# Shaping a minibinder against an Adelges cooleyi kelch-like protein

The target is kelch-like protein 3 from Adelges cooleyi, possibly just one domain of it.

Target sequence: MEDETAESYVLDRFDPIMNEMRKKKVLLDFALVNENGDEVWGHMPLMALMSDVILDTAMFKSENRLLLKNINAESLEHVVNYMYTAEVDLTRDNFYMILSAATHLELEHLQSLCWDFLANNSNRNEEDIIRCDIILTAWSIVEV

Starting binder, 64 residues: MSEVEKEMMAPQREVNPKLLEVIRKRKKSTSFEEVRRYVLETLYDIVMEYERRMAIEEAEEELR

Predicted structure:
């Protein structure tokens, strides 16, 4: 925690401000959306820096929206907030949706945070590991 | 959309393709932190100019 977080903290003078501007809806130009029509908007270059999938969408498909299936609005907000802060509040209720979204968006560090959450909690509950494997497998089958 | 937002969208639209190209090329030559700082600095200037102009516009409305 102290290594990556401390380094980010030194550089974070702009990051807290830009996330505040995102929450104030200042000059937003790219969104993650779900099948229910919920949208979480942000600043396209910051989101594209974090996700090659978003970069491809914005740059090569010339689109400003990216659909993520099987994810609720709260988890969408967590994912976008992570892109600005490199931090996420994982819980037993939300981590599997966030892991699924991180996998789809190719957010390797967020994936690692989710797997670390499981490891720290799986010593107490192996069933959570099995559930995540099933969910990720279902995502892969549906994607194909 | 406010008049200020409309005016600030044009610089943002002009800058975005340049930033995306820098991000795309980062894979082989530059550190993530260097690219992130450049992206943040560029967007910060635009966003803070928007905030400055909104604050001026709000103050002028209160003094009318």
């Amino acid at each position: 925690m102290e290594d990556e977080t401390a380094e980010s903290y030194v550089l974070d003078r702009f990051d807290p401000i830009m996330n505040e501007m995102r929450k104030k809806k200042v000059l937003l130009d790219f969104a993650l959306v779900n099948e229910n029509g919920d949208e979480v908007w942000g600043h396209m270059p910051l989101m594209a820096l974090m996700s090659d999938v978003i970069l491809d969408t914005a740059m090569f498909k010339s689109e400003n929206r990216l659909l993520l299936k099987n994810i609720n609005a709260e988890s969408l907000e967590h994912v976008v907030n992570y892109m600005y802060t490199a931090e996420v509040d994982l819980t037993r209720d939300n981590f599997y949706m966030i892991l699924s979204a991180a996998t789809h968006l190719e957010l390797e560090h967020l994936q690692s945070l989710c797997w670390d959450f499981l490891a720290n909690n799986s010593n107490r509950n192996e069933e959570d590991i099995i559930r995540c494997d099933i969910i990720l497998t279902a995502w892969s089958i549906v994607e194909v | 959309m406010s008049e200020v937002e409309k005016e600030m969208m044009a610089p943002q639209r002009e800058v975005n393709p340049k930033l995306l190209e820098v991000i795309r090329k980062r894979k082989k030559s530059t550190s993530f932190e260097e690219v992130r700082r450049y992206v943040l600095e560029t967007l910060y200037d635009i966003v803070m100019e928007y905030e400055r102009r909104m604050a001026i516009e709000e103050a002028e409305e209160e003094l009318r």

The site is largely helical and hydrophobic. One part runs through target P45, L46, L49, L55 and M59, and another through F14, I17, M18 and M21, with loop residues V26 and L27 and strand residue D29 nearby. The binder lays two helices across this surface. All structures here are computed, and each effect reflects how a predicted interface scores, with nothing measured.

## Round 1: M9R and V35L

Binder M9, in the first helix, rests on target L27, while V35, in the second, lies against target L49. Changing both brings a large predicted loss. The model cannot place this variant confidently, so there are no new contacts to read. A charge beside a leucine is a plausible cause, but the changes cannot be separated here.

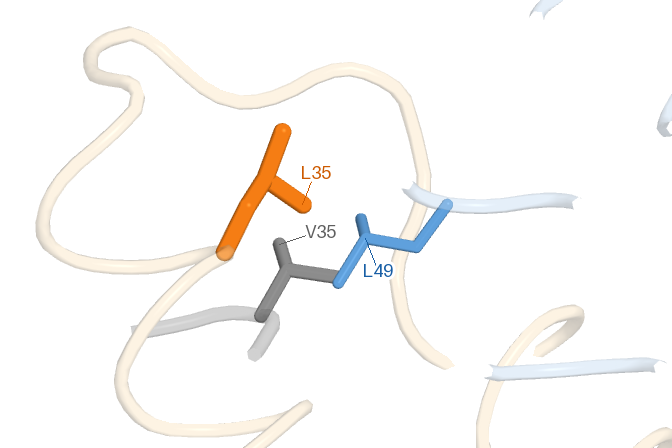
V35L near target L49, with the variant laid onto the earlier pose, the old side chain gray, the new one orange and the target's residues blue. Each close-up shows one of several predicted models, with close polar atoms joined by dashes; the text counts only contacts that most of the models share.

## Round 2: M9R and R53L

Binder M9 again gives up its place on target L27, this time alongside R53, which has no consistent target contact. The variant is a far poorer predicted binder and again has no reliable pose. M9R is common to both losses, suggesting that L27 needs a nonpolar partner here. The starting design remains the running best.

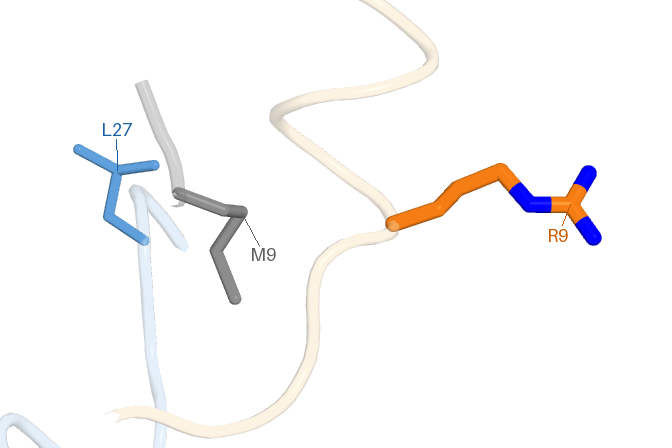
M9R near target L27, with the variant laid onto the earlier pose.

## Round 3: V47S and E51I

In the binder's second helix, V47 touches target M18, M21 and V26, and E51 lies on M21 while forming a salt bridge with K24. Predicted binding is essentially unchanged, and neither change is kept. Both new side chains touch only M21, while binder R36 gains a hydrogen bond to the backbone of target M83. The lost contacts may be dispensable, or offset elsewhere.

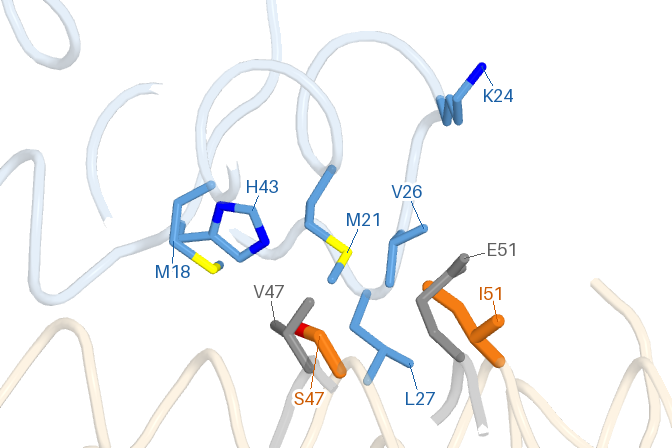
V47S and E51I with target M18, M21, K24, V26, L27 and H43.

## Round 4: R26Y and L40Q

Binder R26 pairs with target D52, and L40 sits against target F14 and L46. With tyrosine and glutamine in their places, the design underperforms badly in silico and yields no trustworthy pose. A long polar side chain may suit that hydrophobic patch poorly, or tyrosine may fit badly near D52. Either could be responsible.

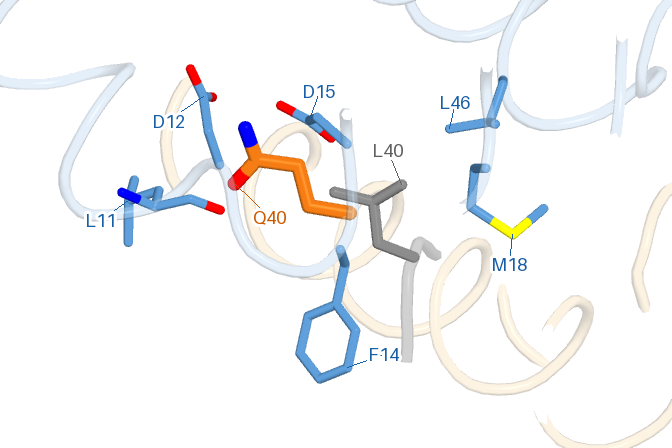
L40Q, laid onto the earlier pose, with target L11, D12, F14, D15, M18 and L46.

## Round 5: P11K and V47S

Binder P11, within the first helix, makes no lasting target contact, and V47 touches target M18, M21 and V26. This pair is a predicted gain and becomes the running best.

K11 also stays off the target, and S47 retains only M21. Binder R36 again reaches the backbone of target M83, while R26 loses its salt bridge to target D52. Removing a proline may steady the helix, which would fit V47S giving no gain in round 3, though neither change is tested alone.

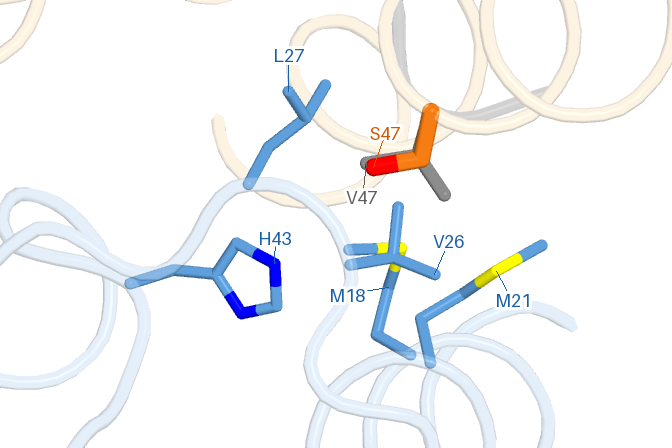
V47S with target M18, M21, V26, L27 and H43.

## Round 6: Q12I and R36N

Binder Q12 hydrogen-bonds to target D29 and the backbone of L27. Binder R36 pairs with target D15, lies on L49 and bonds to the backbones of M83 and Y84. The variant is inferior by the score and is set aside. I12 merely rests on L27, and N36 on L49. Polar contacts vanish at both positions, and either loss could explain the drop.

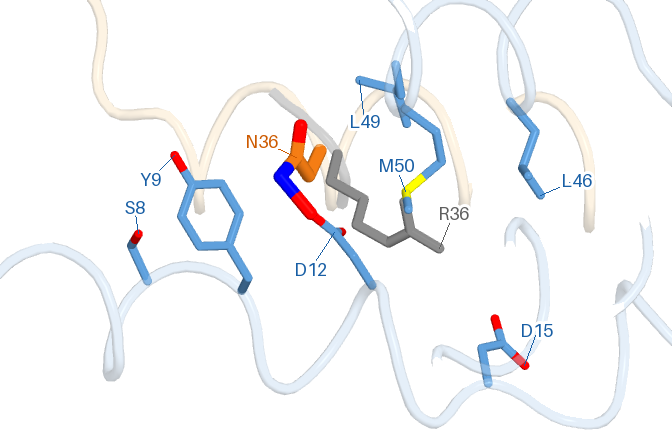
R36N with target S8, Y9, D12, D15, L46, L49 and M50.

## Round 7: E33R and E51I

Binder E33 only grazes target Y9, whereas E51 contacts target M21 and K24. The result is level with the running best, which stays. R33 brushes target E4, S8 and Y9, I51 keeps M21, and binder R26 recovers its salt bridge to target D52. Position 33 seems peripheral, and the K24 salt bridge again looks optional.

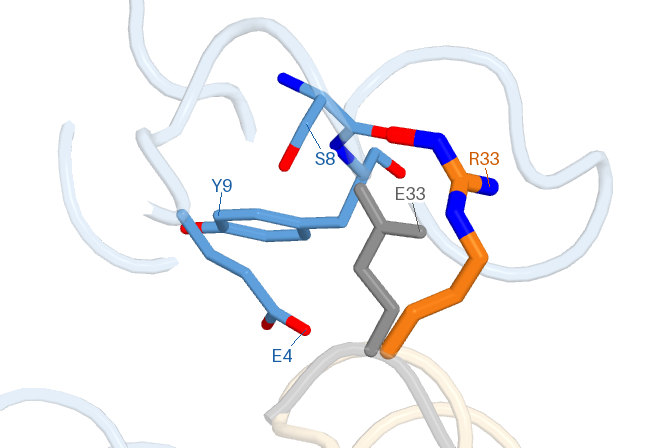
E33R with target E4, S8 and Y9.

## Round 8: Q12W and V39W

Tryptophan replaces both binder Q12, which bonds to target L27 and D29, and V39, which sits on target P45 and L46. Predicted binding is sharply reduced.

The binder shifts. W12 still bonds to D29 but loses the L27 backbone, and W39 spreads over target M44, P45, A48 and L55. Binder M8 leaves target L27, while N16 and L19 leave P45. The bulky rings probably lever the helices out of position, so their added contacts do not help.

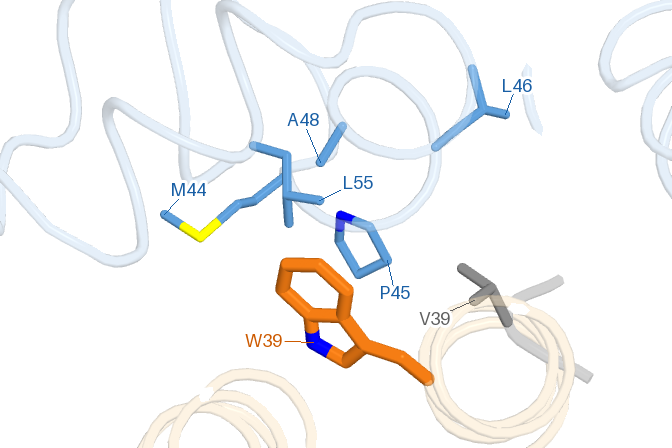
V39W with target M44, P45, L46, A48 and L55.

## Round 9: F32L and E51K

Binder F32 covers target L49 and M50, and E51 touches M21 and pairs with K24. This variant underperforms the running best in silico. L32 hardly reaches L49, and K51, though still on M21, puts a positive charge next to target K24. Since isoleucine is tolerated at 51, the likely costs are repulsion, thinner packing at 32, or both.

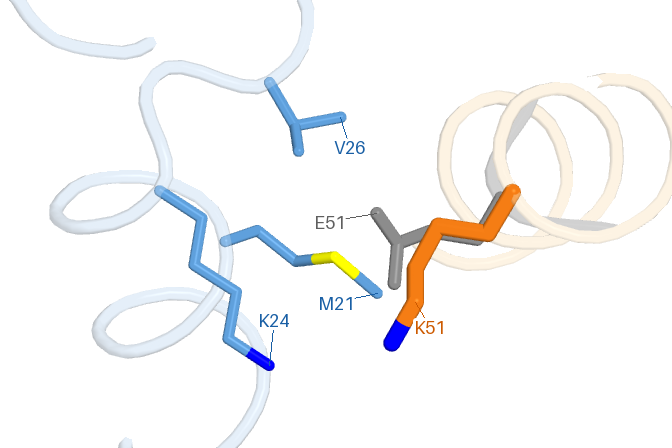
E51K with target M21, K24 and V26.

## Round 10: E33P and S47V

Binder E33 makes glancing contact with target Y9, and S47, here returned to valine, touches target M21. There is no clear predicted gain or loss, so S47 stays. P33 makes no stable contact and V47 regains target M18, while binder R36 loses its links to target D15 and M83. Serine at 47 thus seems unnecessary, pointing indirectly to P11K for the earlier gain.

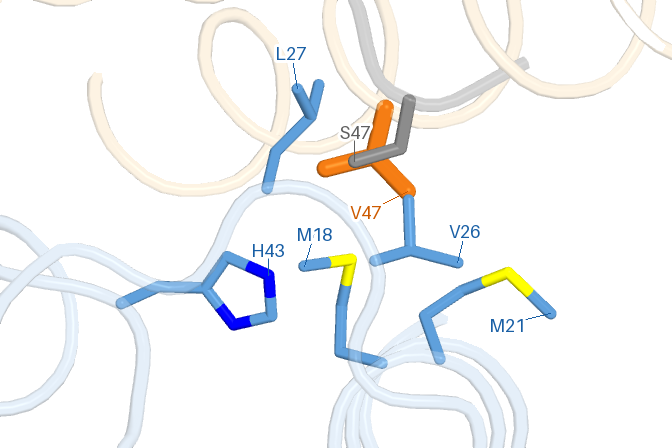
S47V with target M18, M21, V26, L27 and H43.

## Round 11: E21Q and E51Q

Two binder glutamates become amides: E21, which lies on target M59, and E51, beside target M21 and K24. The variant scores about the same and is not adopted. Q21 keeps M59, and Q51 touches M21 and V26 without a salt bridge. Neither negative charge appears important, perhaps because the nonpolar stems supply the packing.

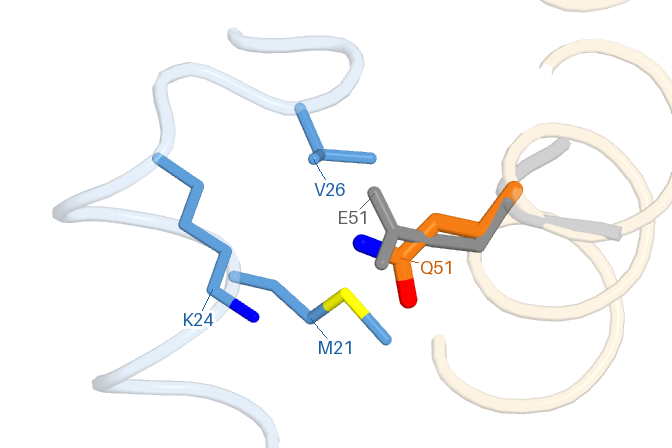
E51Q with target M21, K24 and V26.

## Round 12: Q12G and R36N

Binder Q12 again surrenders its bonds to target L27 and D29, and R36 its contacts with target D15, L49, M83 and Y84. The outcome is a large predicted loss, with a shifted pose. G12 has no persistent contact, and N36 lies on target Y9 and L49. Round 6 shares R36N, so the steeper fall probably comes from glycine, which offers no packing and tends to weaken helices.

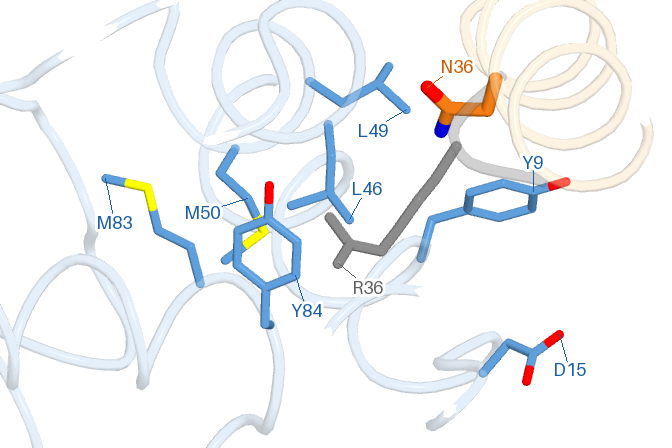
R36N with target Y9, D15, L46, L49, M50, M83 and Y84.

## Round 13: V35L and L40T

In the running best, binder V35 scarcely reaches target L49, and L40 sits on target F14, M18 and L46. The variant is a better predicted binder, and both changes are carried forward.

L35 now rests properly on L49, while T40 only skims its three neighbours. Binder E33 gains target L11, and E41 and Y44 leave target F14. Leucine may fill a gap while threonine lets the helix settle, though their shares are unknown. The result also strengthens the case against M9R in round 1.

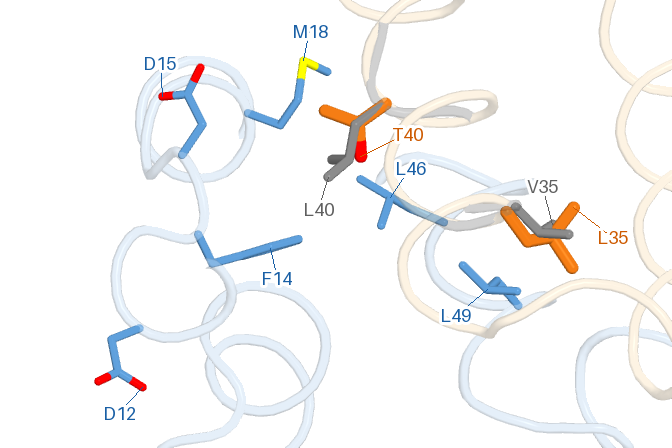
L40T and V35L with target D12, F14, D15, M18, L46 and L49.

## Round 14: R36N and Y44F

Binder R36 now lies on target L46 and L49 and bonds to the backbones of M83 and Y84, while Y44 touches target I17 and M18. Predicted binding holds about level, and the running best stands. N36 keeps only L49, and F44 adds target M21. Unless phenylalanine masks a loss, R36 is dispensable, which suggests position 12 drove the losses in rounds 6 and 12.

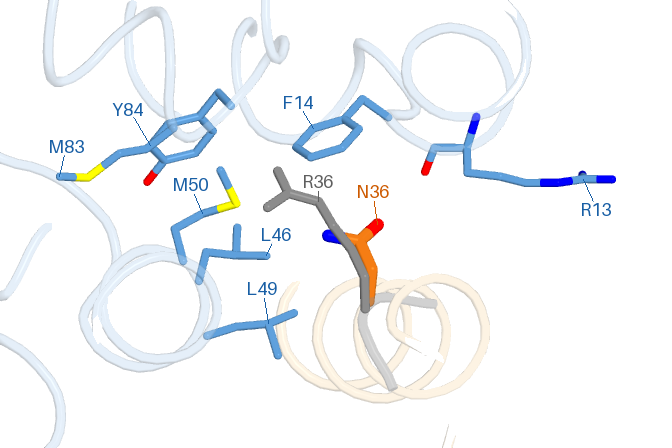
R36N with target R13, F14, L46, L49, M50, M83 and Y84.

## Round 15: E21R and T40S

Binder E21 rests on target M59, and T40 lightly touches target F14, M18 and L46. The score shows no real difference, so neither change is retained. R21 makes only faint contact with M59, and S40 hydrogen-bonds to target D15. Small polar residues evidently fit at 40, so the loss in round 4 more likely reflects glutamine's particular shape or R26Y than polarity alone.

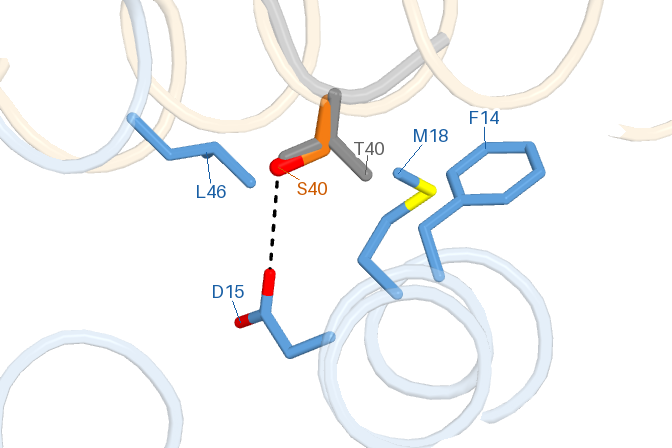
T40S with target F14, D15, M18 and L46.

## Round 16: Q12H and M48Y

Binder Q12 bonds to target D29 and the L27 backbone, and M48 lies against target M21. Predicted binding is reduced, and the variant is dropped. H12 preserves both hydrogen bonds, but Y48 hardly meets M21. Binder M8 also loses target L27, and L20 loses A58. Histidine may fit less well despite its bonds, or the rigid tyrosine may be a poor substitute for methionine.

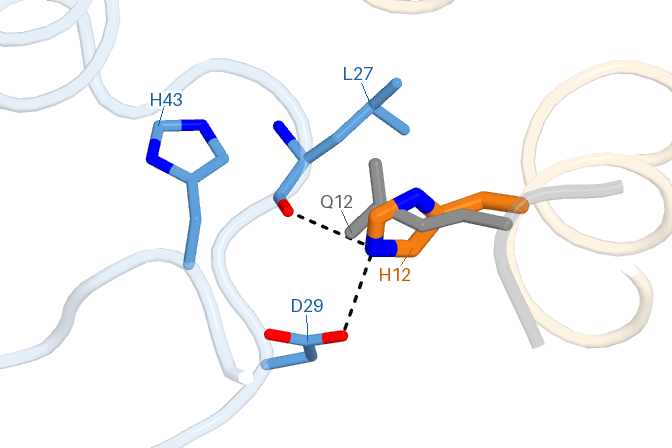
Q12H with target L27, D29 and H43.

## What this target wants

The overall best design comes from round 13 and carries P11K, V35L, L40T and V47S. It is far superior to the start by the score, with a confidently predicted interface.

Final binder: MSEVEKEMMAKQREVNPKLLEVIRKRKKSTSFEELRRYVTETLYDISMEYERRMAIEEAEEELR

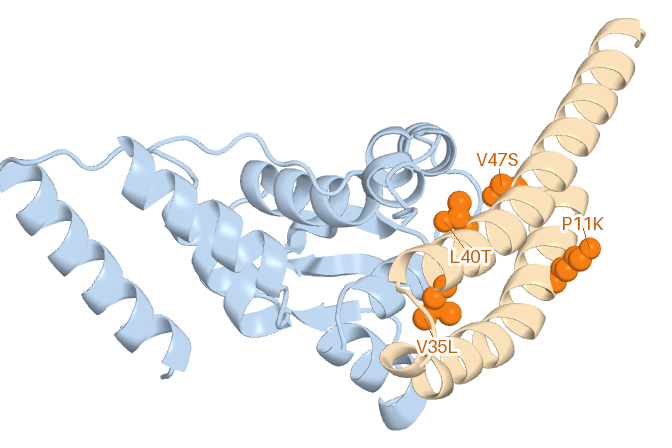
The whole final complex, with the target pale blue, the binder pale orange and the side chains that differ from the start as orange spheres.

The predictions favor a mostly hydrophobic interface with a polar anchor. On the first helix, binder M8 and M9 cover target L27, and Q12 and N16 hydrogen-bond to target D29. Every variant replacing Q12 fares worse, although each carries a second change. Binder L19, L20, I23 and R24 together cover target P45, L55, M59 and F60, but are never varied.

On the second helix, the favored arrangement puts aromatic F32 and aliphatic L35 on target L49, compact V39 alongside L43 on target P45 and L46, an aromatic residue at 44 over target I17 and M18, and methionine at 48 on target M21. Small residues suit binder positions 40 and 47, while 21, 33 and probably 36 are permissive. Lysine is favored over proline at 11, perhaps for the sake of the helix.

Within the limits of paired changes, the predictions argue against arginine at binder position 9, glycine at 12, tryptophans at 12 and 39, the combination of R26Y and L40Q, and a positive charge at 51 facing target K24.